# Side-chain swaps in a minibinder against a Halolamina proteasome beta subunit

The starting design was a helical minibinder of 76 residues that set its first and third helices against an acidic patch of loops and strands on the proteasome beta subunit from Halolamina. All structures and binding outcomes described here were computed predictions, and none was measured experimentally.

Target sequence: MPTVVAFETDGGAVVAADRLVVADGTVSSKHAERIADFGECGGAAVSDSDQFRRELDGKRRAYETDHGEIPAIEPFTRMATEVASDVGTDAAVAARDESGEALVRAVYADGSVIEDSPVALGTGAELAFGRLENGVPADLDEAAAFARDLIEGVGGRDTRTGDEADVWTLPDE

Starting binder sequence: PPSAEESARARRIHDLFIAAIKKLRRELRADPSRKDEYGRRLLEAVEAVEGVPFTLQQQAKIQKGLRRFARFAAEN

This is the structural model for those sequences.
Amino acid sequence: MPTVVAFETDGGAVVAADRLVVADGTVSSKHAERIADFGECGGAAVSDSDQFRRELDGKRRAYETDHGEIPAIEPFTRMATEVASDVGTDAAVAARDESGEALVRAVYADGSVIEDSPVALGTGAELAFGRLENGVPADLDEAAAFARDLIEGVGGRDTRTGDEADVWTLPDE
Amino acid sequence: PPSAEESARARRIHDLFIAAIKKLRRELRADPSRKDEYGRRLLEAVEAVEGVPFTLQQQAKIQKGLRRFARFAAEN
């Protein structure tokens, strides 16, 4: 499993992930895109990220059609939990609450949800938590750079985590 | 340090206060012409929680909420 981190800052939410795919103990890609970026909501799964993204995008679009609005964090988390269970992956997701604050959730294949920030998932999670527990930058741009450095640092110490990162941010409104 | 009971009470008050800040911001967004009224209601809520032993994390969340309200009020 690769590494996914997500956390809340004073300016919004950050989601970051490495790009490495390992299958049967062998590197199968160094350029995987784990980030599901839907503009006003999104996330990243630790495994099966293409399937996770496709299924979540389908649920999100159906919700937008039925309700005439982008899903807020609570309905988005319910959708993400269903998809995580169906796909068999853990994921971090972000969306805004009704006040416009960007929030982060961890969703797990067993159907559980953790609302705490920060989130760290995958093989590098323990190393990532070691960095995150010391605090994250309050400024969103600085926090994105911090997340990139964090994933790259984990990649230097965990052979199952790639040394390149994708970072996505969701600003507060 | 606060007791377990005091901490539990502070958490309940914190959650209600955060919800109140967010509700006032939402109402301000819906009707900016009443920003002075919403500002007064926010100040009353701040006074009502004076002295509550919030943790540093709870204080940070409160300050973020207050800054988000103030920024929106200044922009509208």
């Amino acid at each position: 499993m690769p590494t996914v981190v997500a956390f809340e800052t004073d300016g919004g939410a950050v989601v970051a992930a490495d790009r490495l795919v390992v299958a049967d103990g062998t590197v199968s890609s160094k350029h995987a895109e784990r980030i599901a970026d839907f503009g006003e909501c999104g996330g990243a799964a630790v495994s099966d990220s293409d399937q996770f993204r496709r299924e979540l995008d389908g649920k999100r679009r159906a919700y937008e059609t039925d309700h005439g609005e982008i899903p807020a964090i609570e309905p988005f988390t319910r959708m993400a939990t269903e998809v995580a269970s169906d796909v068999g992956t853990d994921a971090a997701v972000a969306a805004r609450d009704e006040s416009g604050e960007a929030l982060v959730r961890a969703v797990y294949a067993d159907g559980s949800v953790i609302e705490d920030s920060p989130v760290a998932l995958g093989t590098g999670a323990e190393l990532a938590f070691g960095r995150l527990e010391n605090g994250v930058p309050a400024d969103l741009d600085e926090a994105a750079a911090f997340a990139r450095d964090l994933i790259e640092g984990v990649g230097g110490r965990d052979t199952r985590t790639g040394d390149e990162a994708d970072v996505w941010t969701l600003p507060d409104e | 340090p606060p007791s377990a009971e005091e901490s539990a009470r502070a958490r309940r008050i914190h959650d209600l206060f955060i919800a109140a800040i967010k509700k006032l911001r939402r109402e301000l967004r819906a009707d900016p012409s009443r920003k002075d009224e919403y500002g007064r209601r926010l100040l009353e809520a701040v006074e009502a929680v004076e002295g509550v032993p919030f943790t540093l994390q709870q204080q940070a969340k409160i300050q973020k909420g207050l800054r988000r309200f103030a920024r929106f009020a200044a922009e509208n």

From helix 1, the binder's Lys22, Arg25 and Arg29 reached the target's Asp97 to Glu101 segment, and Arg25 also met its terminal Glu173. From helix 3, Lys61, Lys64, Arg67 and Arg68 between them formed salt bridges with the target's Asp10, Glu101 and Asp172. Each mutant was built on, and compared with, the best design so far, called the current lead.

## 1. Histidine in place of Lys64

The binder's Lys64 formed salt bridges with target Glu101 and Asp172, lay against Asp10 and hydrogen-bonded to the Thr9 backbone. In silico, affinity with histidine declined relative to the current lead. No reliable pose emerged, but a shorter, mostly neutral ring would plausibly serve these acids poorly.

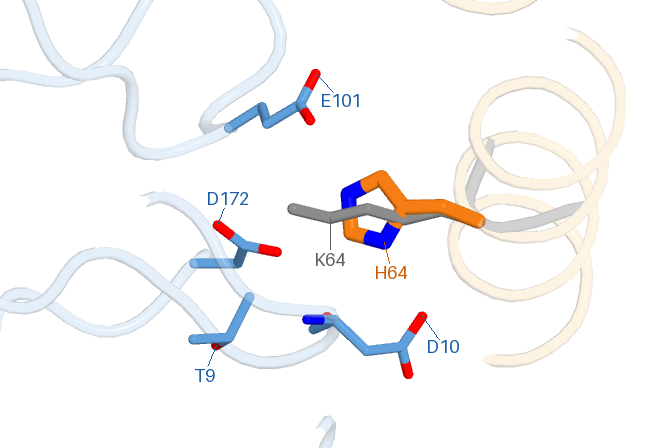
Histidine (orange) in place of Lys64 (gray), overlaid on the earlier pose, with target Thr9, Asp10, Glu101 and Asp172 in blue. These views use one predicted model apiece and draw its polar contacts as dashes; the text goes by what most predictions agree on, which may be fewer bonds.

## 2. Glutamine in place of Lys22, tyrosines in place of Lys64 and Arg68

All three original residues touched target Glu101, and Arg68 also bonded to the target's Ser99, Asp172 and Glu173. The predicted verdict was an impaired binder. Its placement was uncertain; losing three positive charges may have mattered, though no single swap could be blamed.

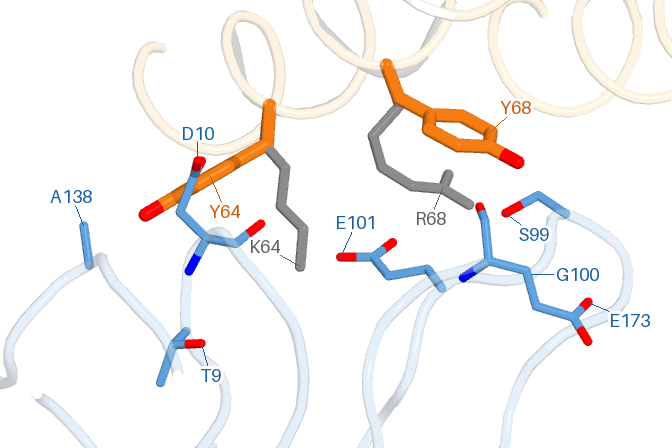
Tyrosines in place of Lys64 and Arg68, overlaid on the earlier pose near target Asp10, Ser99 and Glu101.

## 3. Leucine in place of Lys22

Lys22 paired with target Asp97 and Glu101 while resting against Ser99. With leucine, modelled affinity moved downward. The mutant could not be placed reliably, but the result suggested that hydrocarbon bulk was no substitute for the charged amine.

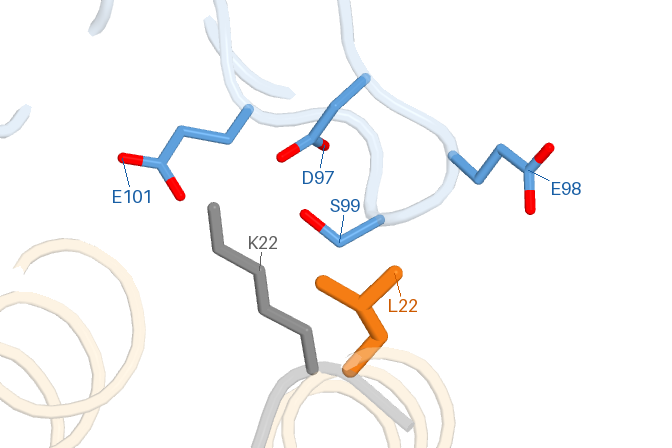
Leucine in place of Lys22, with target Asp97, Glu98, Ser99 and Glu101.

## 4. Methionine in place of Arg25, isoleucine in place of Arg29, histidine in place of Arg67

Arg25 and Arg29 hydrogen-bonded to the target's Ser99 backbone, and Arg67 paired with its Asp10. Together the swaps rendered the binder less potent in prediction. No dependable structure was available to explain the loss.

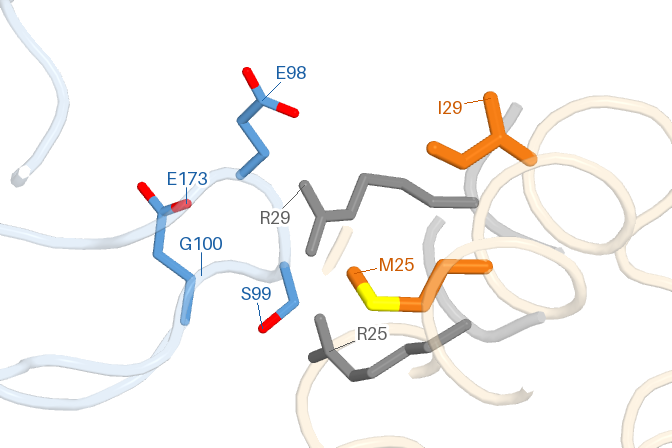
Methionine in place of Arg25 and isoleucine in place of Arg29, overlaid on the earlier pose near target Ser99 and Glu173.

## 5. Glutamate in place of Lys22

This swap reversed the charge of the lysine that bridged target Asp97 and Glu101. Predicted binding was impaired. The geometry remained unresolved, but as with leucine the salt bridges could not form, and repulsion probably added to the cost.

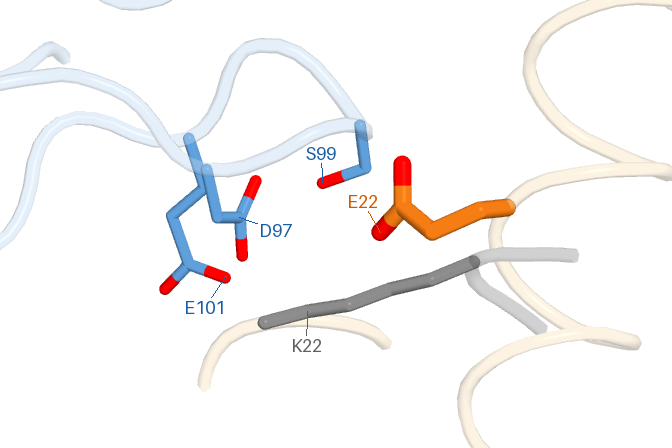
Glutamate in place of Lys22, with target Asp97, Ser99 and Glu101.

## 6. Histidine in place of Lys61, tryptophan in place of Arg67, aspartate in place of Arg68

The original residues paired with target Glu101, Asp10 and Asp172, respectively. With these swaps, engagement was expected to weaken. No trustworthy pose was found, although helix 3 had presumably become a poorer electrostatic match for the patch.

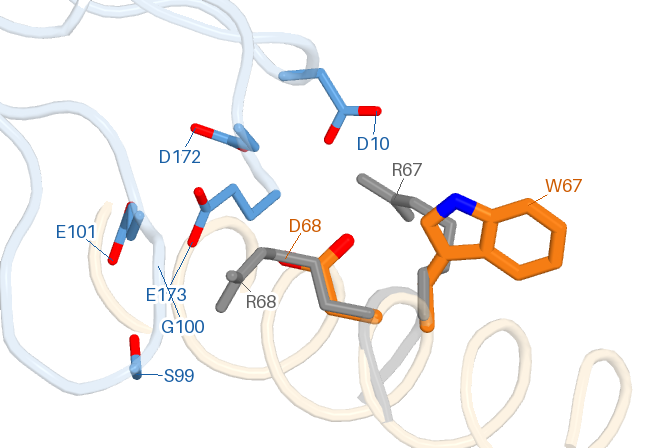
Tryptophan in place of Arg67 and aspartate in place of Arg68, overlaid on the earlier pose near target Asp10, Glu101 and Asp172.

## 7. Serine in place of Arg26, asparagine in place of Arg29, tyrosine in place of Arg67

Arg26 only grazed target Glu98, whereas Arg29 bonded to the target's Ser99 backbone and Arg67 to its Asp10. Computed affinity fell below that of the current lead. The new contacts were uncertain, and the swaps' effects could not be separated.

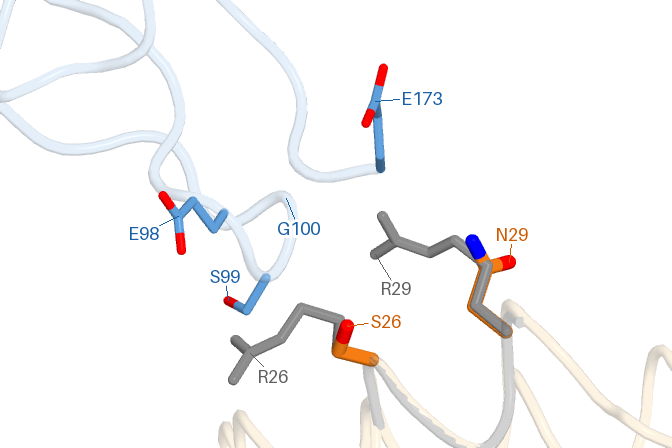
Serine in place of Arg26 and asparagine in place of Arg29, overlaid on the earlier pose near target Glu98 and Ser99.

## 8. Histidine in place of Arg26

Here only Arg26 changed, with its glancing contact to target Glu98. The mutant was predicted to be a poorer binder. It had no well-defined pose, and so slight an original contact did not explain the decline.

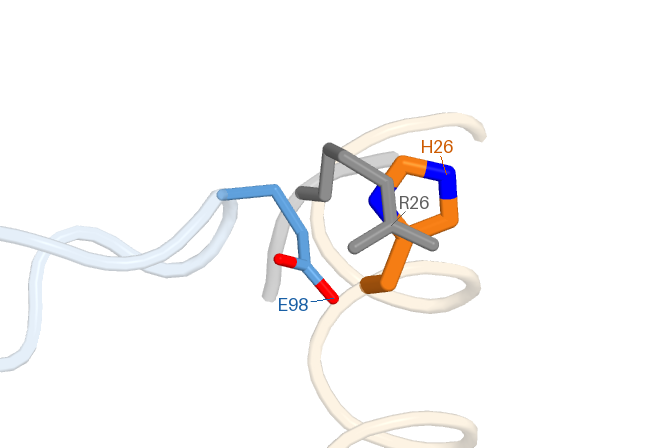
Histidine in place of Arg26, with target Glu98.

## 9. Leucine in place of Arg29, tryptophan in place of Lys61, tyrosine in place of Arg67

The outgoing residues made polar contacts with target Ser99, Glu101 and Asp10, respectively. Under these swaps, predicted affinity dropped. No convincing complex formed, possibly because uncharged, largely hydrophobic groups now faced the acids.

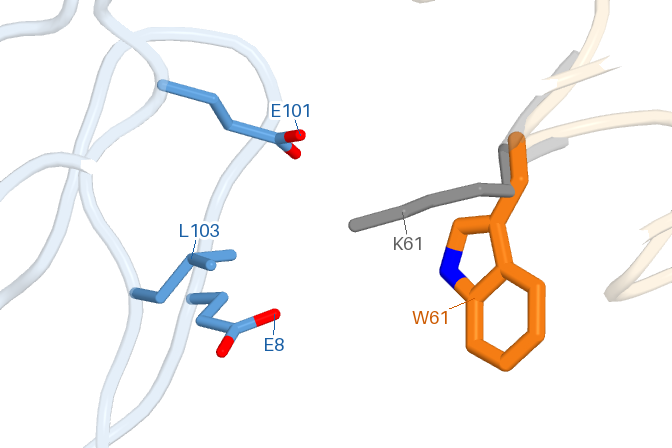
Tryptophan in place of Lys61, overlaid on the earlier pose near target Glu8, Glu101 and Leu103.

## 10. Histidine in place of Arg29

Arg29 donated a hydrogen bond to the target's Ser99 backbone. Histidine left the modelled binder neither more nor less potent. It made no lasting target contact, and the binder's Lys22 and Arg25 lost contacts with Ser99, suggesting that these were dispensable here. The starting design remained the current lead.

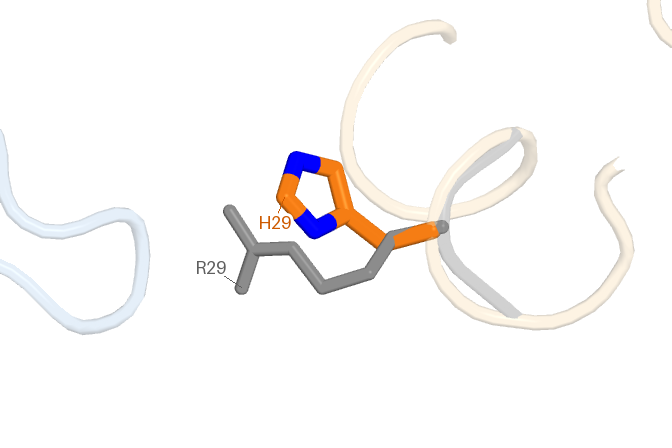
Histidine in place of Arg29, with the old binder overlaid on the new pose and no target residue near enough to draw.

## 11. Arginine in place of Lys64

This swap kept the charge of the lysine that sat among target Thr9, Asp10, Glu101 and Asp172. Predicted binding was greatly improved, and the mutant became the current lead.

The pose shifted, and Arg64 gave up the lysine's contacts to rest against target Glu8. On helix 1, Arg25 gained packing against target Ser99 and Glu101, and Arg29 against Gly100. Meanwhile, Lys61 lost its bridge to target Glu101 and Arg68 its hydrogen bonds to Ser99. The benefit may therefore have come from a closer seating of helix 1.

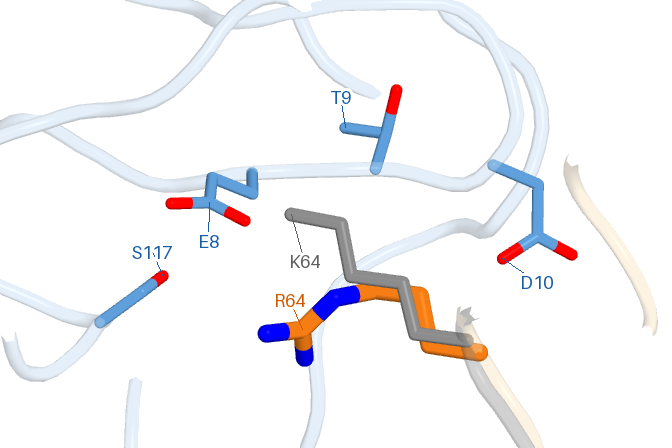
Arginine in place of Lys64, with the old binder overlaid on the new pose near target Glu8, Thr9 and Asp10.

## 12. Arginine in place of Lys22, lysine in place of Arg26, tyrosine in place of Arg64

In the current lead, Lys22 bridged target Asp97 and Glu101, Arg26 now paired with target Glu98, and Arg64 touched target Glu8. Engagement after these swaps was expected to be severely impaired. No reliable pose emerged; lost charge at position 64 and altered reach on helix 1 were both possible causes.

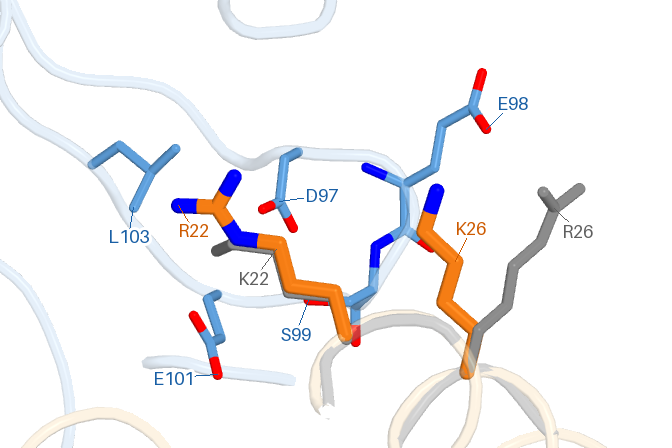
Arginine in place of Lys22 and lysine in place of Arg26, overlaid on the earlier pose near target Asp97, Glu98 and Glu101.

## 13. Isoleucine in place of Arg26

Arg26 lay against target Glu98 and Ser99, forming a salt bridge with the former. In silico, the mutant's affinity was on par with the current lead, which was retained. Ile26 kept both packing contacts, so the salt bridge appeared unnecessary in this setting. Nearby, the binder's Arg29 traded its Gly100 packing and Glu173 salt bridge for a bond to the target's Ser99 backbone.

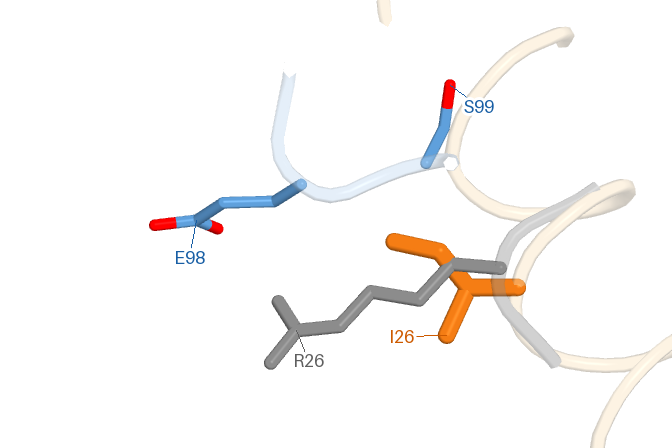
Isoleucine in place of Arg26, with target Glu98 and Ser99.

## 14. Isoleucine in place of Arg25

Arg25 hydrogen-bonded to the target backbone at Ser99 and Glu173 and leaned on Ser99 and Glu101. The computed verdict was a much weaker binder. The pose shifted, Ile25 scarcely reached Ser99, and the binder's Arg29 and Arg68 lost salt bridges to target Glu173 and Glu8, respectively. New contacts, including a bridge from Lys61 to target Glu8, apparently did not compensate.

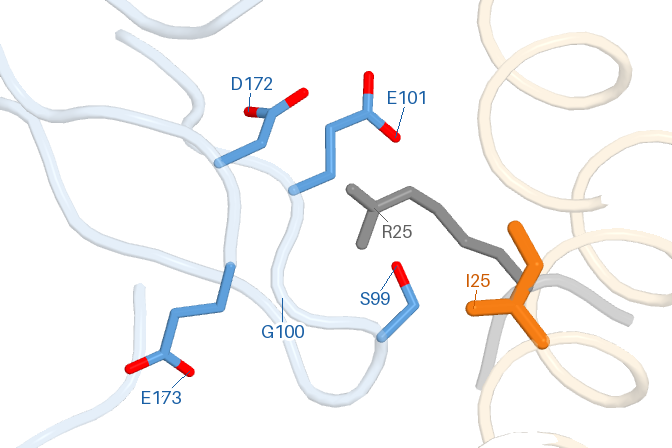
Isoleucine in place of Arg25, with target Ser99, Glu101 and Glu173.

## 15. Isoleucines in place of Arg25 and Arg26, lysine in place of Arg64

The two helix 1 arginines lay on the target loop around Ser99, while Arg64 touched target Glu8. Under the combined swaps, predicted affinity moved upward, and this mutant became the current lead.

The pose shifted again. Both isoleucines settled against target Ser99, with Ile26 also meeting Glu98, and Lys64 regained its original partners. Arg29 and Arg68 bonded to the target's Ser99 backbone, and Lys61 paired with its Glu8. Neither isoleucine had helped alone alongside Arg64, so their value probably depended on each other, on the pose adopted with Lys64, or on both.

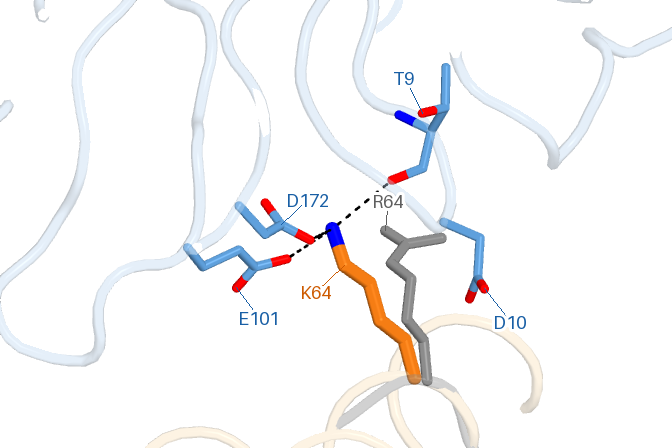
Lysine in place of Arg64, with the old binder overlaid on the new pose near target Thr9, Asp10, Glu101 and Asp172.

## 16. Asparagine in place of Ile26

Ile26 rested on target Glu98 and Ser99. Asparagine rendered the binder less potent in prediction. It touched only Ser99, and the binder's Arg29 lost its bridge to target Glu173. The short polar side chain probably lacked the aliphatic surface that isoleucine or arginine could offer Glu98.

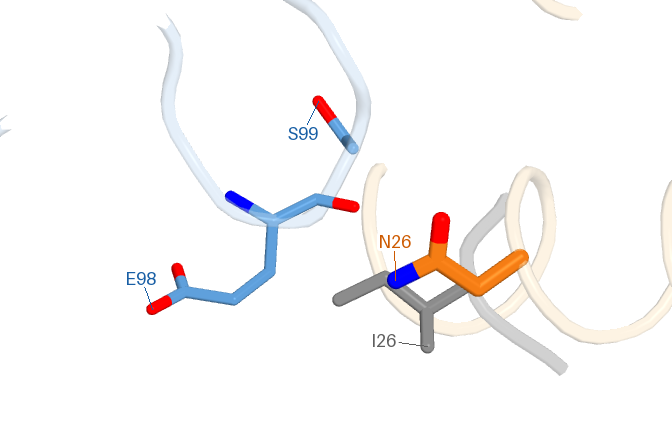
Asparagine in place of Ile26, with target Glu98 and Ser99.

## 17. Asparagine in place of Lys64

Lys64 once more bridged target Glu101 and Asp172 and bonded to the Thr9 backbone. Modelled binding with asparagine was strongly impaired. Asn64 hydrogen-bonded to target Asp172 and the Asp10 backbone, while Lys61 lost its bridge to target Glu8. As with histidine, the site seemed to need a longer, positively charged side chain.

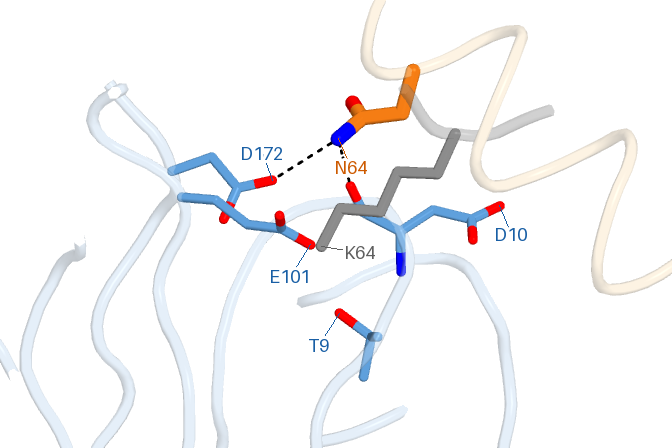
Asparagine in place of Lys64, with target Thr9, Asp10, Glu101 and Asp172.

## 18. Threonine in place of Lys22, arginine in place of Ile26, valine in place of Arg29

Lys22 bridged target Asp97 and Glu101, Ile26 covered target Glu98 and Ser99, and Arg29 linked target Ser99 and Glu173. With these swaps, engagement was expected to be far weaker. Thr22 touched Glu98 and Arg26 paired with it, Val29 found no stable partner, and the binder's Arg11 gained a bridge to target Asp116. Losing Lys22 was a plausible contributor, given the single swaps there, but was not isolated here.

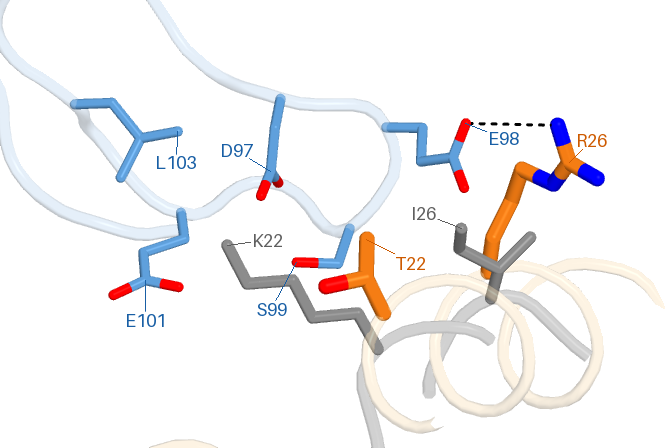
Threonine in place of Lys22 and arginine in place of Ile26, with target Asp97, Glu98, Ser99 and Glu101.

## The final design and the target's preferences

The best design was mutant 15, predicted to bind far better than the start through a confidently modelled interface. Because position 64 had returned to lysine, it differed from the start only by isoleucines in place of Arg25 and Arg26.

Final binder sequence: PPSAEESARARRIHDLFIAAIKKLIIELRADPSRKDEYGRRLLEAVEAVEGVPFTLQQQAKIQKGLRRFARFAAEN

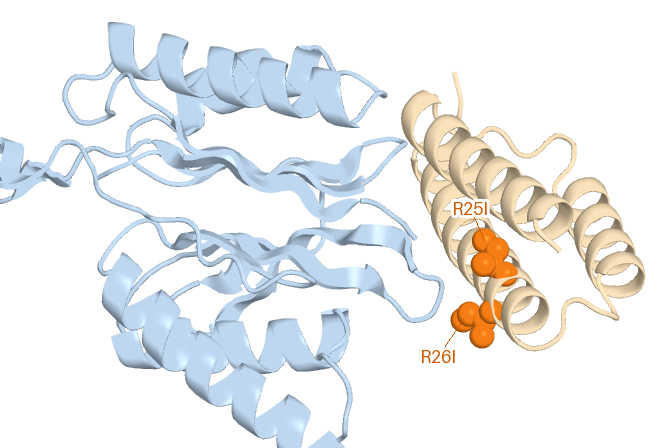
The final complex, with the target pale blue, the binder pale orange and the changed side chains, Ile25 and Ile26, as orange spheres.

The predictions favored long, positively charged side chains facing the target's acids. The evidence was clearest for binder Lys22, against Asp97 and Glu101, and for position 64, where lysine bridged Glu101 and Asp172; arginine served better there while positions 25 and 26 were still arginines. Binder Lys61, Arg67 and Arg68 added polar contacts but were never swapped alone. Phe72, resting on target Glu173, went untested, and position 29 tolerated histidine in the starting design.

Against the target's Glu98 and Ser99, the predictions favored aliphatic packing from Ile25 and Ile26, taken together and with Lys64. They disfavored neutral or acidic residues at binder position 22, short neutral ones at 64, histidine or asparagine at 26, isoleucine alone at 25 alongside Arg64, and the removal of several positive charges from helix 3 at once.